User: The target is a helix-turn-helix protein from Salinispora arenicola.

Target sequence: MSEQQTYRVHMASPEQRGHDFAQLLRAGRKAKAWTQEDVIEEAGLSRSTYLRWEAGRVERPDPEQVRAVCRVLNIDPREAAVALGYLTRDEIGLGPEPPHPESPACRR

Starting antibody Fv, numbered sequentially along each chain (H: heavy, L: light): VH: QVQLQESGGGLVNLGGSMTLSCVASGFTFEKDGMSWVRQTPEKTLELVAAISAKGSHKYYPDTLKGRVTISRDNAKKTLYLQMSSLNFEDTALYYCARFSRNRVALDYWGQGTTVTVSS VL: DIELTQSPPSLPVSLGDQVSISCRSSQSLLNTDGDNLLHWYLQKPGQSPKLVIYKASNRDSGVPDRFSGSGSGTDFTLKISRVAAEDLGLYFCSQTLEYPMTFGSGTKLEIK

Here is the predicted structure of the unmutated complex.
């Protein structure tokens, strides 16, 4: 078994991660009744970058650009991190608390 | 009513430089992307440059990169084009045009300003 | 770059004729929303281009209903059902799917 077998079985493949992030972007955009051009202008992205992302072609996206698009589309950045394969849903929803008792969740 | 007025054209020597201006009125200039498109004597239309509404992103065709600069001053409602190292193929009627987010098209074009490159 | 092939290059007509102009793209012009990002312009003599049809089939504001656009993917048609004198001039298709935006070579609509 390769080292990649040690990763979680529900971790998305590269193709699935591009598709998941594209769907997340599209859903956020449609919820605002925005065009792709609206997102490009409001998030301050290059046209080619955003259009590639919505087509499912995402390769090591710039974190600041991901945050910018999430902000303008009202997307929880934790959902973007899951869609891009940086985290699993278990890690953001059910992970153990740190030993310190303070752990208020960020609502945004 | 939307208006776009280009200026700065004229006769330019081979290898020279030019700066074109386009003054906009009748719409919220700072909310729309803008482009320069030229029409050759053969009537062929070519994108020269494009710029985002905030000026943060610019596009140049590969054949023009390195000698073309698009810019905008949103306070003055003015679009600019600078070209250097002019050659005979740059002789054309230069239009500024507004990019509509909704139509995803250049939906309004100015009257154009003519640049003629001579030796 | 996306190439747009227009035909015919010249279209002699009589007023009242129905005419069609073709635009073929080197690749599909559908975006991820299913919009065809193919547009039609009319440039009357001595004037700048004016948008006639956007997204393949939508008439721009003030364009008479004798103009219609159709097609999808790579194959597009502009139809004028009853050519009027004000319809004469040079027609261009254009795509905005990818930069650089590109234009067809034009179709001159003129009186026989």
């Amino acid at each position: 078994m390769s080292e990649q077998q040690t990763y979680r079985v529900h971790m998305a493949s590269p193709e699935q991660r591009g598709h998941d992030f594209a769907q997340l972007l599209r859903a956020g955009r449609k919820a605002k009744a925005w065009t792709q051009e609206d997102v490009i202008e409001e998030a301050g992205l290059s046209r080619s970058t955003y259009l590639r992302w919505e087509a499912g072609r995402v390769e090591r996206p710039d974190p600041e650009q991901v945050r910018a698009v999430c902000r303008v589309l009202n997307i929880d950045p934790r959902e973007a991190a899951v869609a891009l394969g940086y985290l699993t849903r278990d890690e953001i929803g059910l992970g153990p608390e740190p030993p310190h008792p303070e752990s208020p969740a960020c609502r945004r | 009513q939307v208006q776009l007025q280009e200026s700065g054209g004229g006769l330019v020597n081979l290898g020279g430089s030019m700066t074109l201006s386009c003054v906009a009125s009748g719409f919220t200039f700072e909310k729309d992307g803008m482009s320069w498109v030229r029409q050759t004597p053969e009537k062929t239309l070519e994108l020269v440059a494009a710029i985002s509404a905030k000026g943060s992103h610019k596009y140049y065709p590969d054949t023009l990169k390195g000698r073309v600069t698009i810019s905008r001053d949103n306070a003055k409602k003015t679009l600019y084009l600078q070209m250097s190292s002019l050659n005979f193929e740059d002789t054309a009627l230069y239009y500024c045009a507004r990019f509509s987010r909704n139509r995803v098209a250049l939906d309004y074009w100015g009257q154009g300003t003519t640049v003629t490159v001579s030796s | 770059d996306i190439e747009l092939t227009q035909s015919p290059p010249s279209l002699p007509v009589s007023l009242g004729d129905q005419v069609s102009i073709s635009c073929r793209s080197s690749q599909s012009l559908l975006n991820t929303d299913g919009d065809n990002l193919l547009h039609w312009y009319l440039q009357k003599p001595g004037q700048s281009p004016k948008l006639v049809i956007y997204k393949a089939s939508n008439r721009d504001s003030g364009v008479p209903d004798r103009f219609s656009g159709s097609g999808s993917g790579t194959d597009f048609t502009l139809k004028i059902s009853r050519v009027a004198a004000e319809d004469l001039g040079l027609y261009f298709c254009s795509q905005t799917l990818e930069y650089p935006m590109t234009f067809g070579s034009g179709t001159k609509l003129e009186i026989k």

Model: Every structure and binding outcome here is a prediction, with no measured affinity behind it.

User: The first mutant combines H:p.Ala53Gly and H:p.Val104Ile. H:Ala53 in CDR-H2 hydrogen-bonds through its backbone to the target's Glu41, and H:Val104 in CDR-H3 rests against the target's Glu37. How does it fare?

Model: It ranks about level with the starting design, which remains the incumbent. Glycine keeps the backbone bond, which needs no side chain, and isoleucine still lies against Glu37. Elsewhere, L:Asn31 loses its hydrogen bond to the target's Gln36, and L:Thr32 its contact with Ala55, at no evident net cost.

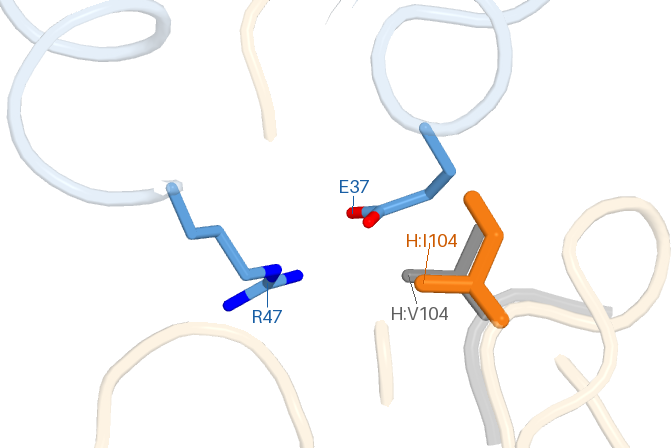
H:p.Val104Ile with the target's Glu37 and Arg47; in close-ups, the old side chain is gray, the new one orange and target residues blue. Each close-up shows one of several predicted models, with close polar atoms joined by dashes; only those that persist from model to model count as bonds in the text.

User: What about H:p.Arg101Gln? This CDR-H3 arginine lies against the target's Glu37, Asp38 and Glu41, and forms salt bridges with Asp38 and Glu42.

Model: The mutant is a far poorer predicted binder and is dropped. No reliable binding geometry emerges. Glutamine can hydrogen-bond, but it is shorter and neutral, so it probably cannot replace arginine's pairing with this acidic helix.

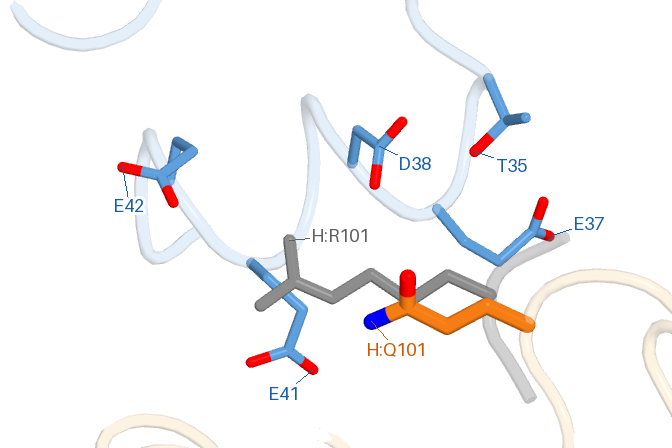
H:p.Arg101Gln with the target's Thr35, Glu37, Asp38, Glu41 and Glu42.

User: Next come L:p.Leu97Val and L:p.Met101Tyr, both in CDR-L3. The leucine grazes the target's Arg47 and Leu51, while the methionine has no consistent target contact.

Model: This pair ranks better and becomes the incumbent. Valine grazes the same residues as leucine, and tyrosine just reaches Arg47. Such faint contacts do not explain the gain. The loop may sit more favorably, but neither substitution can be credited alone.

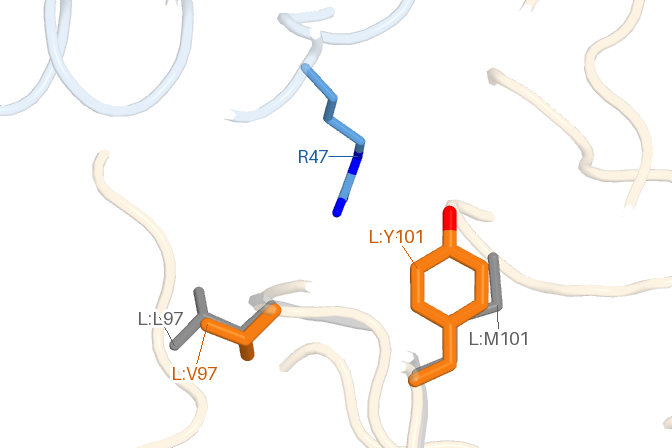
L:p.Leu97Val and L:p.Met101Tyr with the target's Arg47.

User: H:Asn102 in CDR-H3 only brushes the target's Thr35. What does H:p.Asn102Glu do?

Model: The ranking is essentially unchanged, so the incumbent stays. Glutamate makes no lasting contact with the target, which suggests that the touch on Thr35 matters little and that the added charge lies clear of the interface.

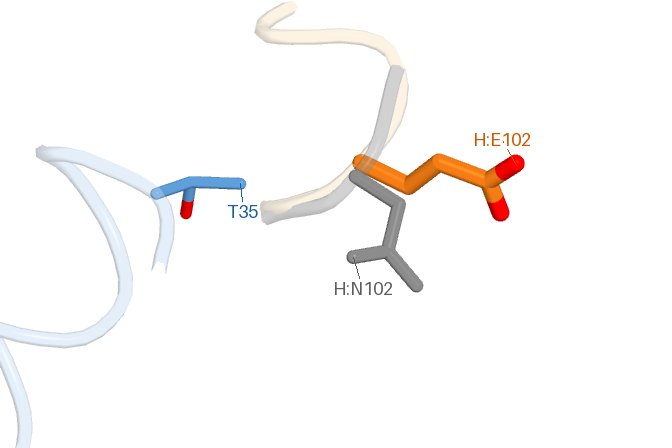
H:p.Asn102Glu with the target's Thr35.

User: And H:p.Gly33Asp, in CDR-H1? The glycine is in marginal contact with the target's Glu41.

Model: It is a better predicted binder and takes over as incumbent. Aspartate sits close to Glu41, a pairing of like charges that would ordinarily be unfavorable. However, CDR-H2 changes its hold: H:Ser52 now packs against and hydrogen-bonds to Glu41, and the backbone of H:Lys54 bonds to it too. Meanwhile, H:Lys54 gives up a bond to the backbone of the target's Glu42, and H:His57 those to the backbones of Gly44 and Ser46. The benefit plausibly comes from this rearrangement around Glu41.

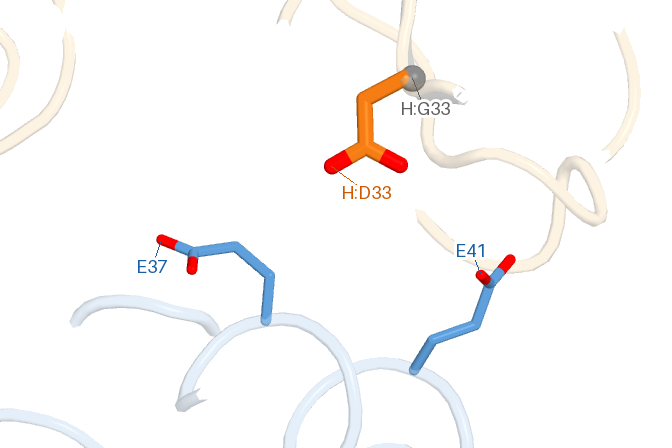
H:p.Gly33Asp with the target's Glu37 and Glu41, the old binder overlaid on the new pose.

User: Its neighbor H:Asp32 has no regular contact with the target. How does H:p.Asp32Phe compare?

Model: It makes no appreciable difference to the ranking and is not kept. Phenylalanine does not engage the target either, which probably explains why such a large change in chemistry goes unnoticed.

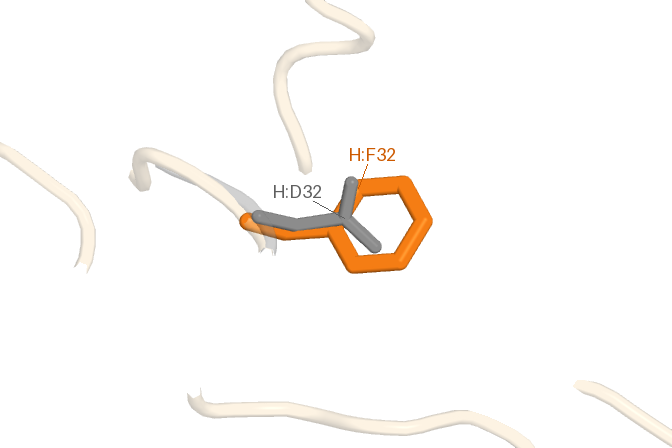
H:p.Asp32Phe, with no target residue near enough to be drawn.

User: H:Phe99 in CDR-H3 packs against the target's Glu37. What happens with H:p.Phe99Leu?

Model: The mutant ranks far worse, leaving the incumbent in place, and the complex cannot be modelled with confidence. Leucine is also hydrophobic, so that property alone seems insufficient. The broad, flat ring may be needed to cover the aliphatic part of Glu37 or to support the loop's shape.

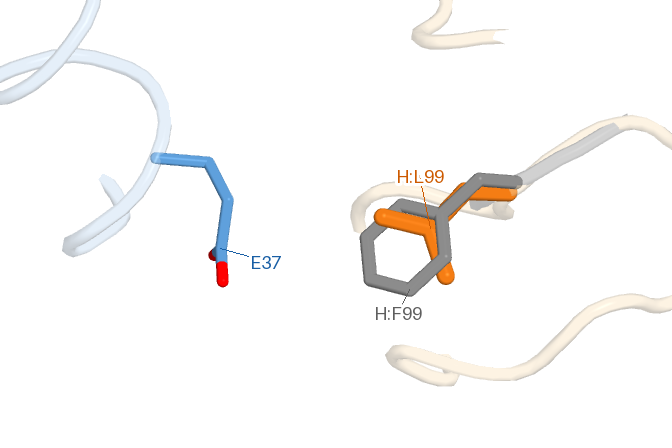
H:p.Phe99Leu with the target's Glu37, the mutant overlaid on the earlier design's pose.

User: In CDR-L1, L:Asp33 forms salt bridges with the target's Arg26, Arg29 and Lys30, though it is also near the acidic Glu54. What about L:p.Asp33Tyr?

Model: The result is a much poorer predicted binder, which is discarded. Its placement on the target is too uncertain to assign contacts. Tyrosine removes the charge that complements this basic cluster and adds considerable bulk. Any relief of repulsion from Glu54 apparently falls well short of compensating.

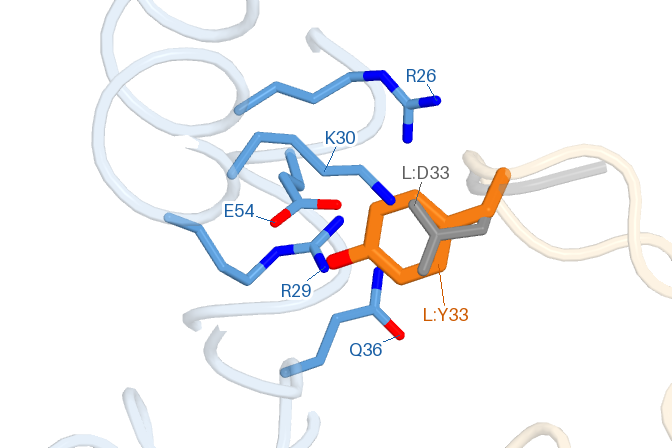
L:p.Asp33Tyr with the target's Arg26, Arg29, Lys30, Gln36 and Glu54, the mutant overlaid on the earlier design's pose.

User: Another mutant pairs H:p.Ser56Tyr with H:p.Phe99Leu. The CDR-H2 serine hydrogen-bonds to the target's Glu41, and the phenylalanine rests on Glu37.

Model: Together they rank far below the incumbent, and neither is kept. There is no trustworthy pose to inspect. Since H:p.Phe99Leu does comparable damage alone, all that can be said of the tyrosine is that it does not rescue the mutant.

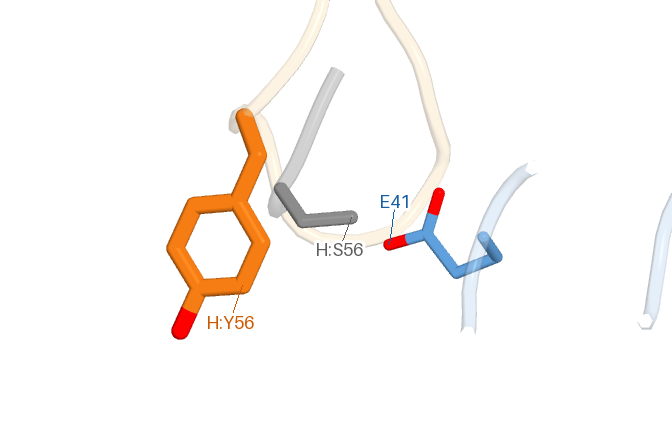
H:p.Ser56Tyr with the target's Glu41.

User: H:Ser52, also in CDR-H2, both hydrogen-bonds to and packs against the target's Glu41. How does H:p.Ser52Gly do?

Model: It ranks much worse, and the serine stays. Glycine, lacking the hydroxyl, only skims Glu41. H:Arg101 gains packing on Glu41 but loses it on the target's Thr35; H:His57 loses a bond to the backbone of Ile40, and L:Thr32 its packing on Glu54. The serine probably helps fix Glu41 against the loop, although glycine's flexibility could also contribute to the loss.

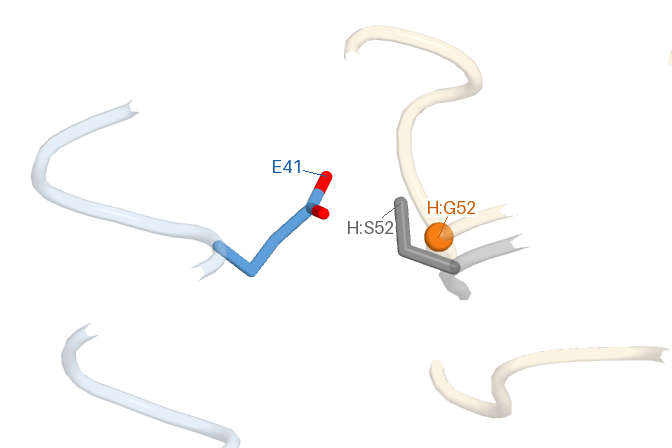
H:p.Ser52Gly with the target's Glu41.

User: What about H:p.Arg101Lys? In the incumbent, the arginine lies along the target's Thr35, Glu37 and Asp38, with salt bridges to Asp38 and Glu41.

Model: This is a far poorer predicted binder, so arginine is retained. The pose shifts, and lysine makes only glancing contact with Glu37 and Glu41. H:Ser52 loses its hold on Glu41, and new packing elsewhere, including H:Phe99 on the target's Arg47, does not make up for the changes. Positive charge alone is apparently not enough. Arginine's flat guanidinium group can bridge neighboring carboxylates in a way that lysine's amine seldom matches.

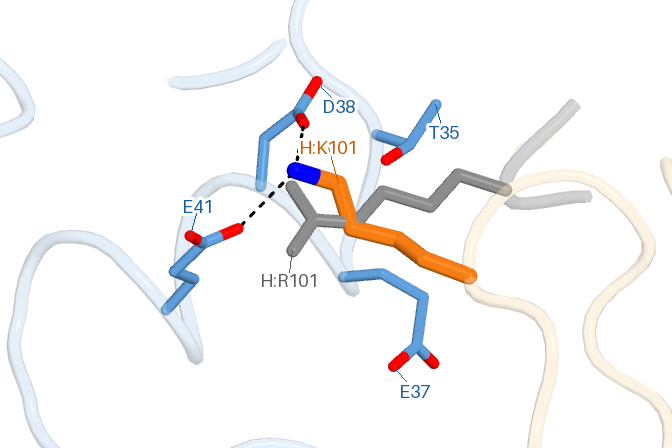
H:p.Arg101Lys with the target's Thr35, Glu37, Asp38 and Glu41.

User: And L:p.Asp33Asn, at the aspartate that pairs with the target's Arg26, Arg29 and Lys30?

Model: It also ranks far worse and is set aside. The antibody adopts a different pose, with asparagine bonding to the backbones of the target's Asn74 and Asp76 and lying against Ile75 and Asp76. Asparagine is nearly the size of aspartate, so bulk is an unlikely cause. Taken with the tyrosine mutant, this points to the negative charge as what holds CDR-L1 at the basic cluster.

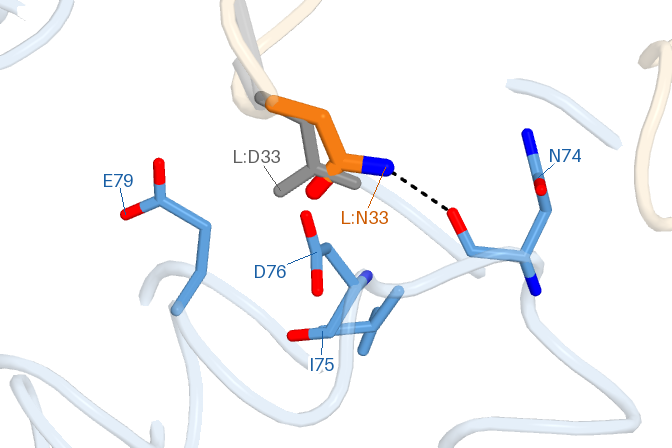
L:p.Asp33Asn with the target's Asn74, Ile75, Asp76 and Glu79, the old binder overlaid on the new pose.

User: Now H:p.Glu30Gln comes with H:p.Phe99Leu. The CDR-H1 glutamate has no persistent target contact, while the phenylalanine sits against the target's Glu37.

Model: The combination is a much poorer predicted binder than the incumbent, which stands. No dependable complex is predicted. As with every mutant carrying H:p.Phe99Leu, loss of the ring is a sufficient explanation, and the glutamine's own effect remains unknown.

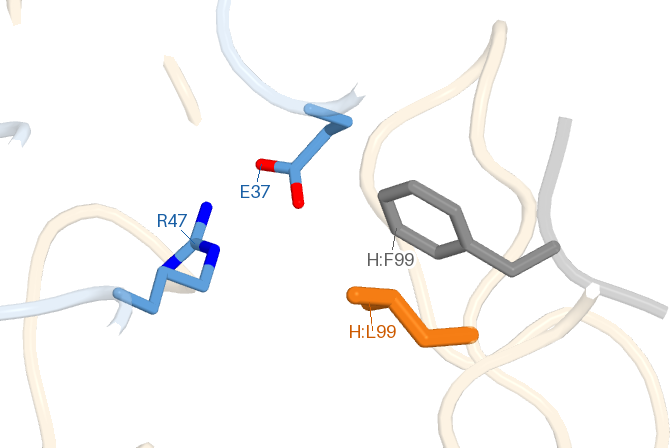
H:p.Phe99Leu with the target's Glu37 and Arg47.

User: How does H:p.Arg101Leu fare? It replaces the arginine that packs along the target's Thr35, Glu37 and Asp38 and pairs with Asp38 and Glu41.

Model: It ranks far worse and is not carried forward. The prediction settles on no credible pose, and leucine offers nothing polar to the carboxylates. With glutamine, lysine and leucine all doing so poorly, the position seems to need arginine's reach, charge and hydrogen-bonding geometry together.

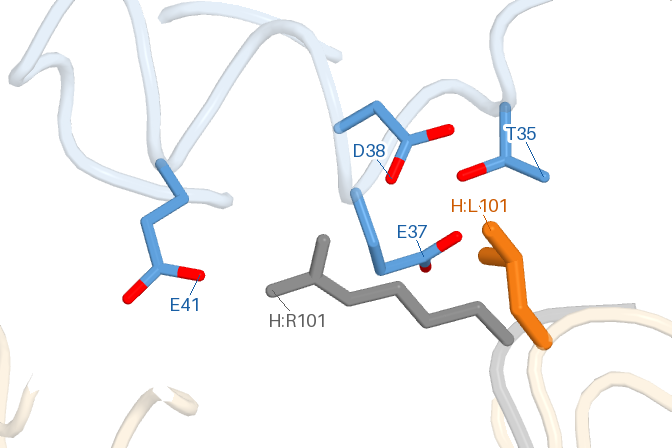
H:p.Arg101Leu with the target's Thr35, Glu37, Asp38 and Glu41, the mutant overlaid on the earlier design's pose.

User: What about H:p.Gly55Gln with L:p.Tyr101Phe? The CDR-H2 glycine lightly touches the target's Glu41, and the CDR-L3 tyrosine just reaches the target's Arg47.

Model: The pair makes a better predicted binder and becomes the incumbent. H:Gln55 hydrogen-bonds to Glu41 through its backbone, and H:Ser56 gains backbone-mediated bonds with the same residue. H:Ser52 loses its packing on Glu41 but keeps its hydrogen bond, while H:His57 loses contacts with the target's Ile40 and Gly44. L:Phe101 grazes Arg47 as tyrosine did. A closer fit of CDR-H2 around Glu41 is a plausible reason, but no mutant separates the two substitutions.

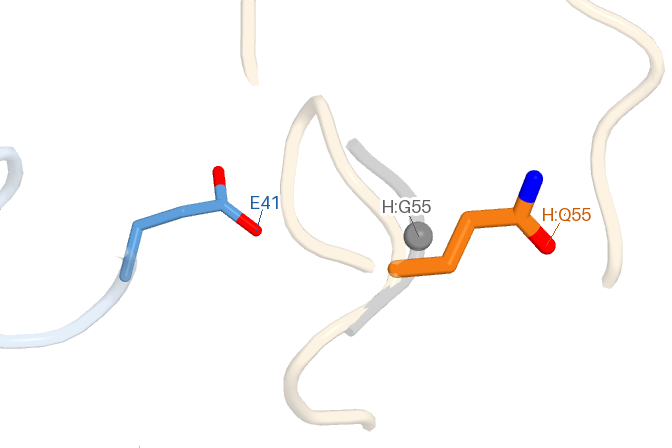
H:p.Gly55Gln with the target's Glu41.

User: Which design is best overall?

Model: That latest incumbent, which ranks far better than the start and has a confidently predicted interface. Relative to the start, it carries H:p.Gly33Asp, H:p.Gly55Gln, L:p.Leu97Val and L:p.Met101Phe.

Its sequence: VH: QVQLQESGGGLVNLGGSMTLSCVASGFTFEKDDMSWVRQTPEKTLELVAAISAKQSHKYYPDTLKGRVTISRDNAKKTLYLQMSSLNFEDTALYYCARFSRNRVALDYWGQGTTVTVSS VL: DIELTQSPPSLPVSLGDQVSISCRSSQSLLNTDGDNLLHWYLQKPGQSPKLVIYKASNRDSGVPDRFSGSGSGTDFTLKISRVAAEDLGLYFCSQTVEYPFTFGSGTKLEIK

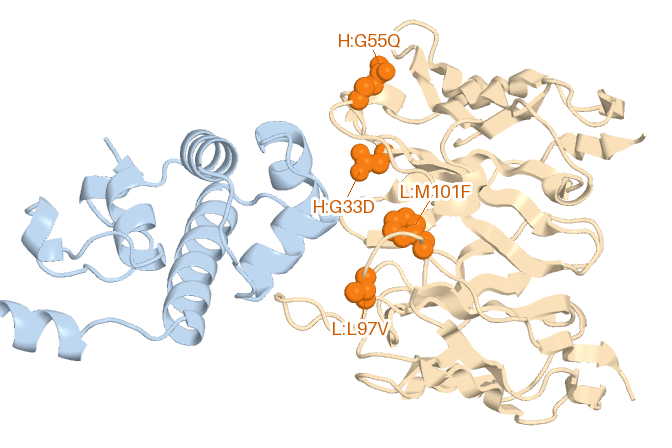
The whole final complex, with the target pale blue, the binder pale orange and side chains that differ from the start as orange spheres.

User: So what does this target want from a binder?

Model: The predictions favor a matched partner for each of its oppositely charged patches. The acidic helix bearing Glu37, Asp38 and Glu41 calls for arginine at H:101, the aromatic ring of H:Phe99 against Glu37, and a cradle of hydrogen bonds around Glu41 from the hydroxyl of H:Ser52 and the CDR-H2 backbone from H:Ala53 to H:Ser56. Aspartate at H:33 is favored despite its charge, perhaps because it helps arrange that cradle.

The basic cluster of Arg26, Arg29 and Lys30 calls for the carboxylate of L:Asp33. Alongside it, L:Thr32 bonds to the target's Gln36 and Glu54, while CDR-L3 meets Arg47 through backbone bonds and L:Tyr99, though neither L:Thr32 nor L:Tyr99 is tested by substitution.

The predictions disfavor neutralizing L:Asp33, removing the side chain of H:Ser52, and even seemingly conservative swaps such as lysine for H:Arg101 or leucine for H:Phe99. The gains come from mutants that leave these anchors intact and alter lightly contacting positions around them.